# Tuning a nanobody against a Myroides sensor histidine kinase

The target is a sensor histidine kinase from Myroides, possibly just one domain of it. The site is a patch of strands and neighboring loops, with charged, polar and hydrophobic side chains close together.

Target sequence: MIEDLLALQKNQWNTEFLLDYENTVDLEDLPALDKVNTYFIIREAIQNVNKYSQASICKVSFTKEKKNVVIKIKDNGVGFDEGSSRDGMGLHNMNERAIALHSELIIYSKKGMGTELMFKIKIK

Starting nanobody: EVQLQASGGGLVQAGGSLRLSCAASRSISTFLSDGWYRQAPGKQRELVASINYKGNTNYPDSVKGRFAISRDNAENTVYLQMNSLKPEDTAVYYCNTLDRSWRHFWGQGTQVTVSS

Computed backbone of the complex, before any changes:
């Protein structure tokens, strides 16, 4: 599913989308609602890359940390300084979905350095 | 652990050309992306050209058609050809690379000054 999402992306910047899925990550036992919330956070983050980043590379990664899977969406685009208004980026909706996952949406961005969006999912 | 050395800056009259070079201490063929950025006094650093590992290039509208980024894998060098230079292109130019581990490496800047 995520592979198909990434394969369909096209934008004026010709961004290359990479998937880095660690072999030990297994999300099959996640509740259906957690899978949906995860998918839509990733999709919204990718839409922001397409619309705003001007990035040449975007990487979506899934990494296992004990009982968590850490998901990162990173781009090497223009970035933005913390505290800037970011209307239209869907941050409210992504935050609500992260809360439903019992997680926190963490964004690191710096003008000229790109953007990283990160959240965690608990697994059993 | 990657060192980048930018060169080729200087003073040029409007309408002129310059070619910037960014020599890397390691093979550039293994990097995800290379780019050129510029920063004018009192302004924020901005992207002026990028090229990813598949050869896709990108430019902001302000330089599109005038600037061209390229790579020479044999020389481990990334170039920025700048044509039809304008006074507003005056800035310090920096090269940047992104490796497979998502680490950014920056060169020292090279000054480009375009006189009217």
């Amino acid at each position: 599913m995520i592979e198909d999402l990434l394969a369909l992306q096209k934008n004026q910047w010709n961004t290359e989308f990479l998937l880095d899925y660690e072999n030990t990550v297994d999300l099959e036992d996640l509740p259906a609602l957690d899978k949906v919330n995860t998918y839509f956070i990733i999709r919204e983050a990718i839409q922001n890359v397409n619309k705003y980043s001007q990035a040449s590379i975007c990487k979506v990664s899934f990494t296992k940390e004990k009982k968590n899977v850490v998901i990162k969406i990173k781009d090497n685009g223009v970035g933005f300084d913390e505290g800037s208004s970011r209307d239209g980026m869907g941050l409210h909706n992504m935050n609500e979905r992260a809360i439903a996952l019992h997680s926190e949406l963490i964004i690191y961005s710096k003008k000229g350095m790109g953007t990283e969006l990160m959240f965690k999912i608990k697994i059993k | 652990e990657v060192q980048l050395q930018a060169s080729g800056g200087g003073l040029v009259q409007a309408g002129g050309s310059l070619r910037l070079s960014c020599a890397a201490s390691r093979s550039i063929s293994t990097f995800l992306s290379d780019g050129w950025y510029r920063q004018a006094p009192g302004k924020q650093r901005e992207l002026v050209a990028s090229i990813n590992y598949k050869g896709n290039t990108n430019y902001p509208d302000s330089v599109k058609g005038r600037f061209a980024i390229s790579r020479d894998n044999a020389e481990n060098t990334v170039y920025l050809q700048m044509n039809s230079l304008k006074p507003e292109d005056t800035a310090v130019y920096y090269c940047n690379t992104l490796d497979r581990s998502w680490r950014h490496f920056w060169g020292q800047g090279t000054q480009v000054t375009v006189s009217s």

Residues are numbered sequentially along each chain, not by an antibody scheme. All structures and binding outcomes here are computed, not measured in the lab. Each step makes substitutions in the parent, the best design so far, and is judged against it.

## Step 1: W102R

The binder's W102, in CDR3, rests against target I57, K59, K74, D75 and N76. As long as W102R is included, the binder is predicted to fall far short of the parent. The variant has no reliable pose. Arginine probably cannot replace the broad ring, and it brings positive charge near two target lysines.

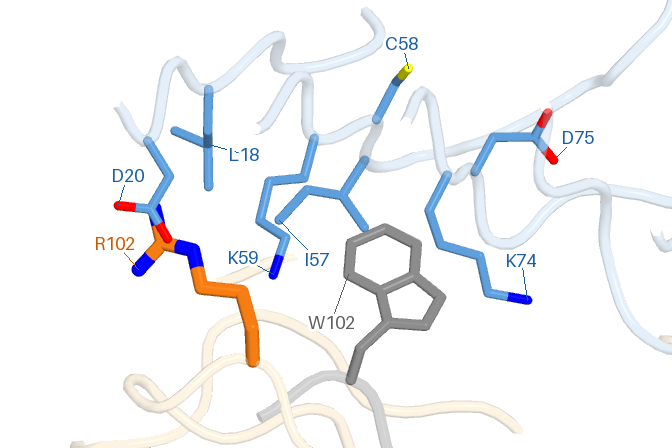
W102R beside target I57, K59, K74 and D75, with the old side chain in gray, the new one in orange and target residues in blue. Throughout, dashed lines are the polar contacts of just the one model drawn; the description keeps to bonds found in a majority of the models.

## Step 2: Y59D

The binder's Y59, in CDR2, only grazes target W13. Predicted affinity with Y59D holds about level. The aspartate makes no lasting contact, suggesting that this position contributes little. The parent stays.

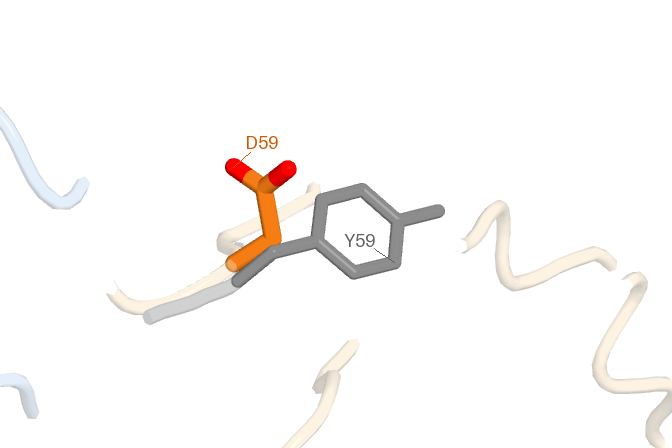
Y59D, with no target residue close enough to draw.

## Step 3: N56W + N58Q + L98M

In CDR2, N56 brushes target N14 and N58 leans on target W13, while L98 in CDR3 meets target N76. Set against the parent, this variant is a far weaker binder in the prediction. Its placement is uncertain. A bulky tryptophan might crowd the CDR2 loop, but the three effects cannot be separated.

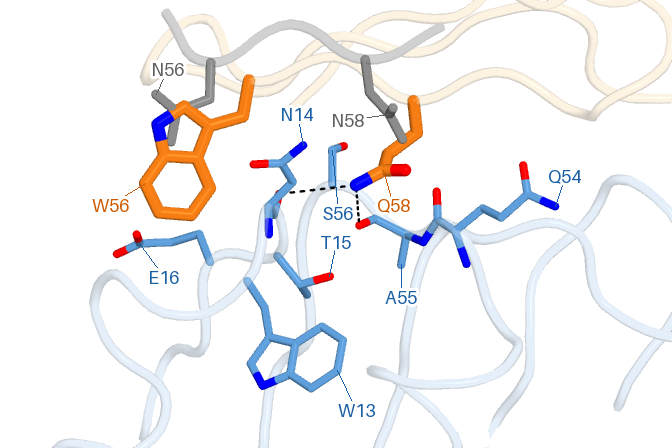
N58Q and N56W near target W13, N14, T15 and Q54.

## Step 4: Y53R + L98F + H104N

Y53, in CDR2, hydrogen-bonds to target E16 and lies against E16, L18 and I57. In CDR3, L98 contacts target N76 and H104 contacts target M113. Given these substitutions, we would expect greatly diminished binding. No dependable pose emerges. Arginine could pair with target E16 but may cover the hydrophobic pair poorly, and the other changes could also be responsible.

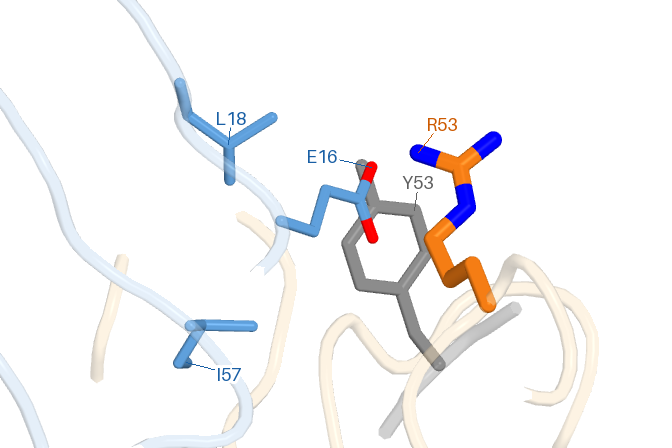
Y53R with target E16, L18 and I57.

## Step 5: W102F

This substitution puts a smaller aromatic in place of the tryptophan spanning target I57, K59, K74, D75 and N76. According to the prediction, W102F makes the binder much worse at holding the target. The complex is left ill-defined. Aromatic character alone seems insufficient, perhaps because one ring cannot cover the patch.

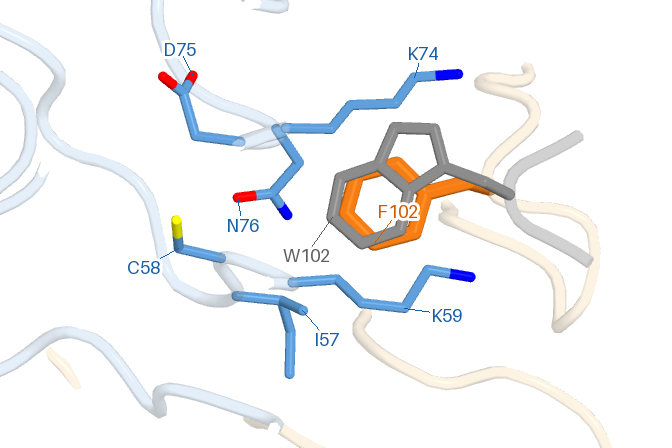
W102F with target I57, K59, K74, D75 and N76.

## Step 6: S33F + N52I + W102E

S33, in CDR1, hydrogen-bonds to the target's S56. N52, in CDR2, bonds to that serine's backbone and touches target I57, as W102 also does. All told, the variant is predicted to bind far more weakly. It finds no convincing pose. Two hydrogen-bonding side chains and the tryptophan disappear together, so no single loss can be blamed.

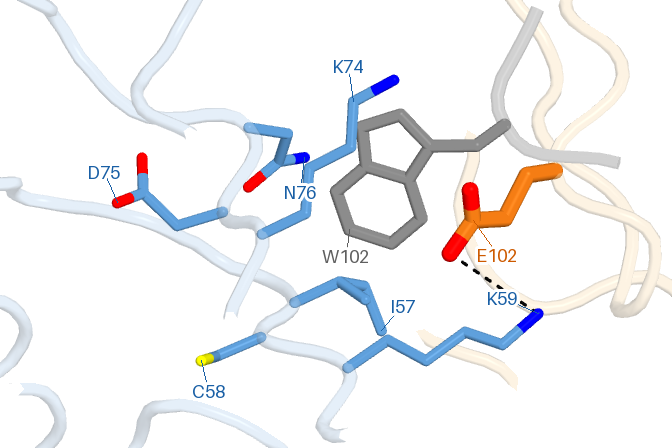
W102E with target I57, K59, K74 and D75.

## Step 7: Y53H

Here the only change is to the tyrosine that bonds to target E16 and covers L18 and I57. With Y53H included, the binder is expected to underperform the parent. The pose becomes uncertain. Histidine is shorter and more polar, so it probably cannot serve both the acid and the hydrophobic pair.

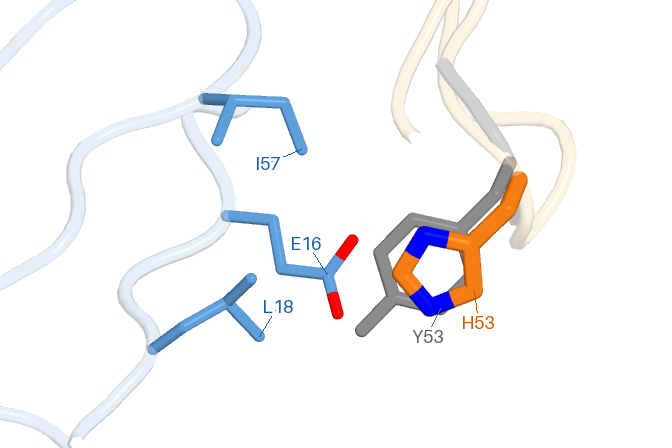
Y53H with target E16, L18 and I57.

## Step 8: Y53K + Y59K + W102G

The binder's Y53 and W102 both contact target I57, while its Y59 skims target W13. Computed affinity drops sharply, and no trustworthy pose remains. Removing two rings that each proved sensitive alone is the likely cause.

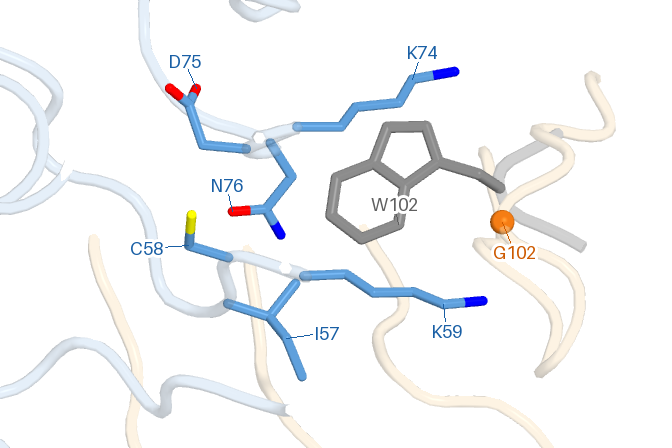
W102G with target I57, K59, K74 and D75.

## Step 9: N56G

The binder's N56 makes only glancing contact with target N14. The N56G variant is a stronger predicted binder than the parent and takes its place.

The glycine still hardly touches the target, and the gains appear nearby. The binder's N52 and N58 both hydrogen-bond to the backbone of target N14, and N52 now nestles against target S56. Glycine allows backbone angles that other residues resist, which may help CDR2 settle.

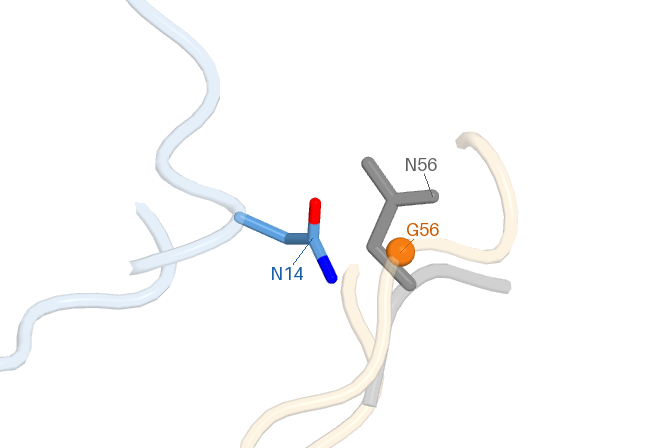
N56G beside target N14.

## Step 10: S33I + G56D + Y59L

The binder's S33 bonds to target S56, its G56 grazes target N14, and its Y59 grazes target W13. Given this trio, much poorer binding is expected. No pose is well supported. Losing glycine's flexibility or crowding position 33 could contribute, though neither is isolated here.

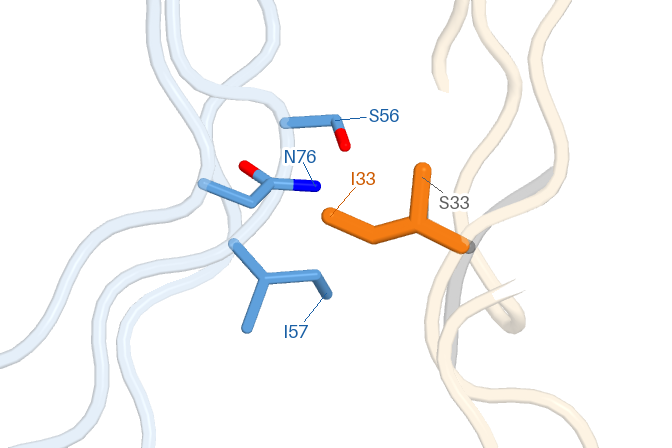
S33I laid onto the earlier design's pose, with target S56, I57 and N76.

## Step 11: W102H

W102 still lies across target I57, K59, K74, D75 and N76. The prediction says W102H leaves the binder far less able to hold the target, with no clear placement. Histidine can offer a ring NH, as tryptophan does, but like arginine and phenylalanine it lacks the large fused ring this patch appears to need.

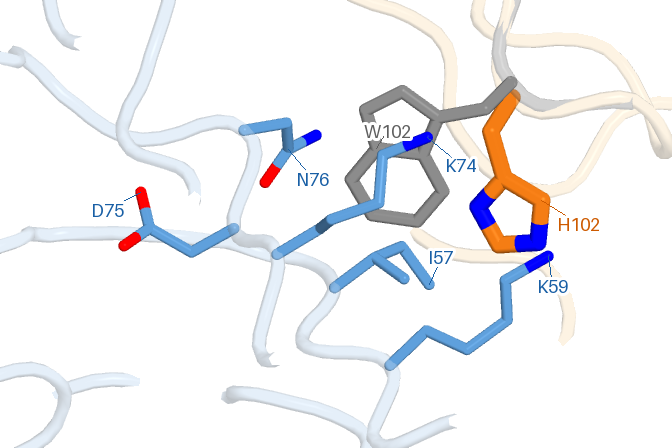
W102H laid onto the earlier design's pose, with target I57, K59, K74 and D75.

## Step 12: H104Y

In the current parent, H104 in CDR3 only skims target N76 and M113. Overall, the H104Y variant is predicted to bind more strongly, and it becomes the parent.

The tyrosine presses against both residues and hydrogen-bonds to the backbone of target M113. Its longer reach probably closes a gap, and aromatic rings generally sit well against methionine.

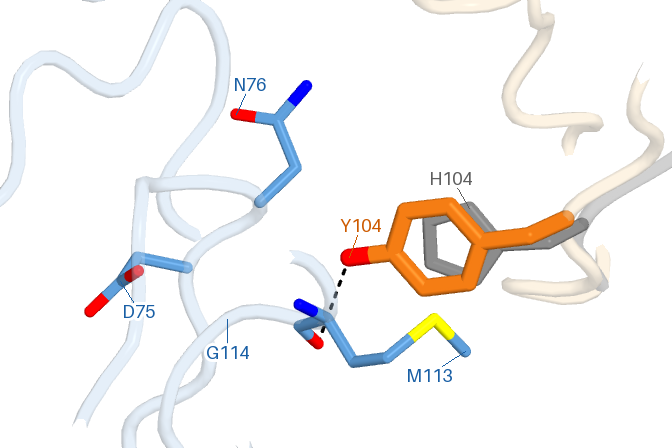
H104Y with target D75, N76, M113 and G114.

## Step 13: S33A

The binder's S33 now hydrogen-bonds to both S56 and N76 of the target. With S33A in place, predicted binding tracks the parent closely, and the substitution is not kept.

Alanine makes only light contact with target S56, I57 and N76, while the binder's framework W106 picks up target M113. The serine's bonds may be worth little more than bonds to water, or the new contact may compensate.

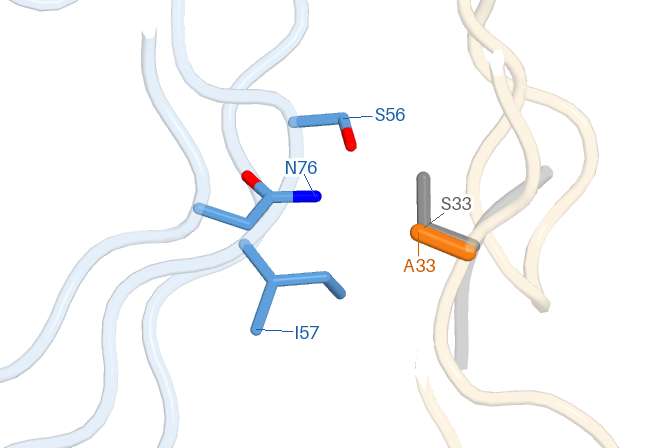
S33A with target S56, I57 and N76.

## Step 14: N58I + Y59H + Y104E

The binder's N58 contacts target W13 and N14 and bonds to the latter's backbone, while its Y59 brushes W13. Y104 holds target N76 and M113. Modelled affinity worsens with these three substitutions.

The isoleucine shifts to target Q54, A55 and S56, the histidine grazes Q54, and the glutamate scarcely reaches M113. The binder's S50 gains a bond to target S56, but S33 loses its own, and N52 and L98 let go of target I57 and N76, respectively. The lost hydrogen bonds and tyrosine packing plausibly outweigh the gains.

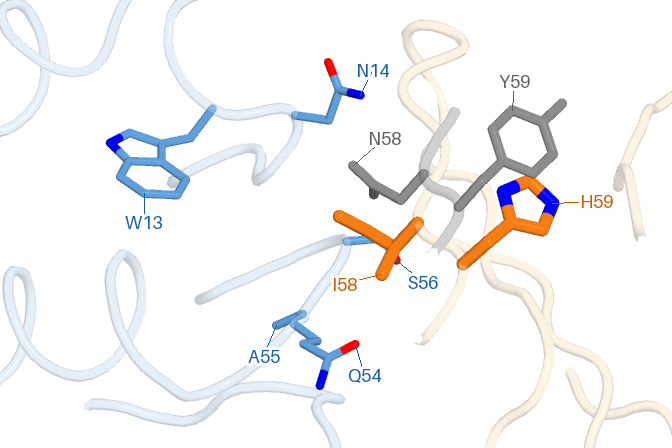
N58I and Y59H with target W13, N14, Q54, A55 and S56.

## Step 15: L98H + W102Q + Y104Q

All three original CDR3 residues touch target N76, with W102 also covering the adjacent strands and Y104 reaching target M113. Beside the parent, this variant is a much weaker binder in the calculation. It has no credible pose. Losing the tryptophan could be enough, although the other substitutions may add to the damage.

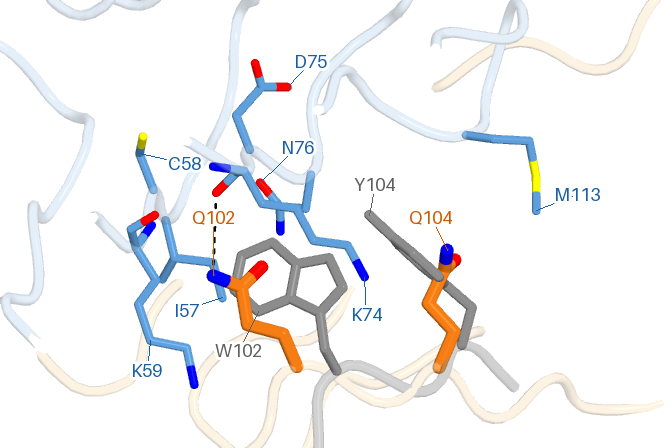
W102Q and Y104Q with target I57, K59, K74, N76 and M113.

## Step 16: R103E

R103 sits in CDR3 without any persistent target contact. Given R103E, we would expect essentially unaltered binding. The glutamate also stays clear of the target, which probably explains why reversing the charge matters so little. The parent is retained.

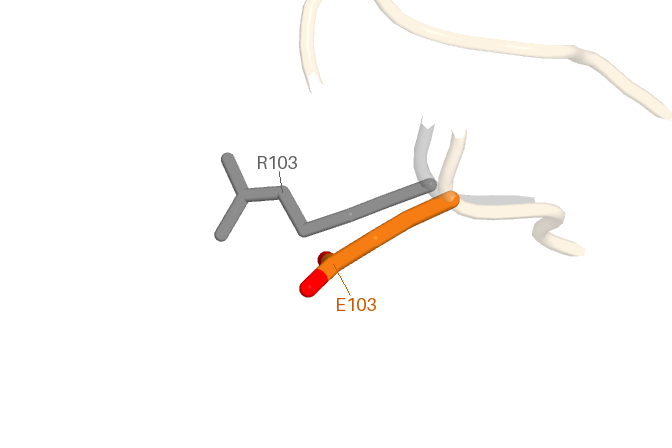
R103E, with no target residue near enough to draw.

## Step 17: S33A + S50T + N58Q

The binder's S33 bonds to target S56 and N76, and S50, in CDR2, just brushes target S56. Its N58 contacts target W13 and N14, bonding to the N14 backbone. According to the prediction, this combination holds the target better, so it becomes the parent.

T50 sits against target S56 and bonds to S56 and N76, the partners that A33 gives up. Q58 bonds to target T15 and contacts N14, Q54 and A55. Framework L47 gains target V78, and W102 gains target C58. Meanwhile, N52 loses target I57, and L98 and Y104 lose their packing on target N76.

Threonine seems to inherit the serine's job, while glutamine extends CDR2's polar reach. S33A alone was neutral, so the gain likely involves the other substitutions, in unknown shares.

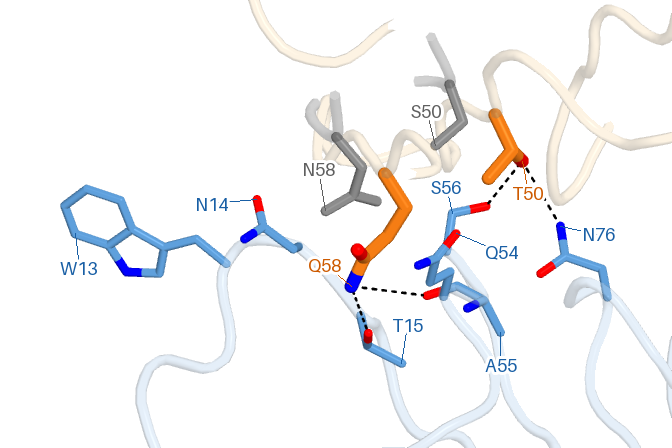
N58Q and S50T with target N14, T15, Q54, S56 and N76.

## What this target wants

The best design carries S33A + S50T + N56G + N58Q + H104Y. Its predicted binding is far better than the start's, with moderate confidence in the interface.

Final nanobody: EVQLQASGGGLVQAGGSLRLSCAASRSISTFLADGWYRQAPGKQRELVATINYKGGTQYPDSVKGRFAISRDNAENTVYLQMNSLKPEDTAVYYCNTLDRSWRYFWGQGTQVTVSS

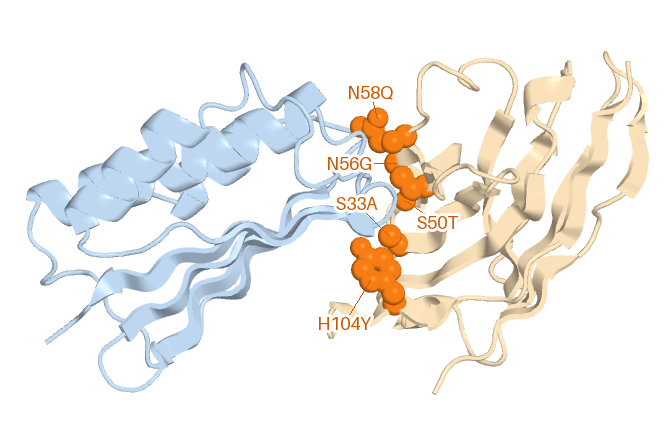
The final complex, with the target in pale blue, the binder in pale orange and side chains that differ from the start as orange spheres.

The predictions favor two aromatic anchors on the binder: tryptophan at 102 over target I57, C58, K59, K74 and D75, and tyrosine at 53 across target E16, L18 and I57. Next door, the binder's K54 forms a salt bridge with target E16, though it was never varied.

Around these anchors, they favor glycine at binder position 56 and neutral hydrogen-bonding residues: T50 and N52 facing target S56, and Q58 facing target T15. Tyrosine beats histidine at 104, although W106 is the main contact with target M113 in the final pose.

Binder position 33 accepts serine or alanine, and 59 and 103 each tolerate an acid. Avoid replacing either anchor, even with another aromatic. Larger residues at 33 and 56 also look risky, though they were tried only in combinations.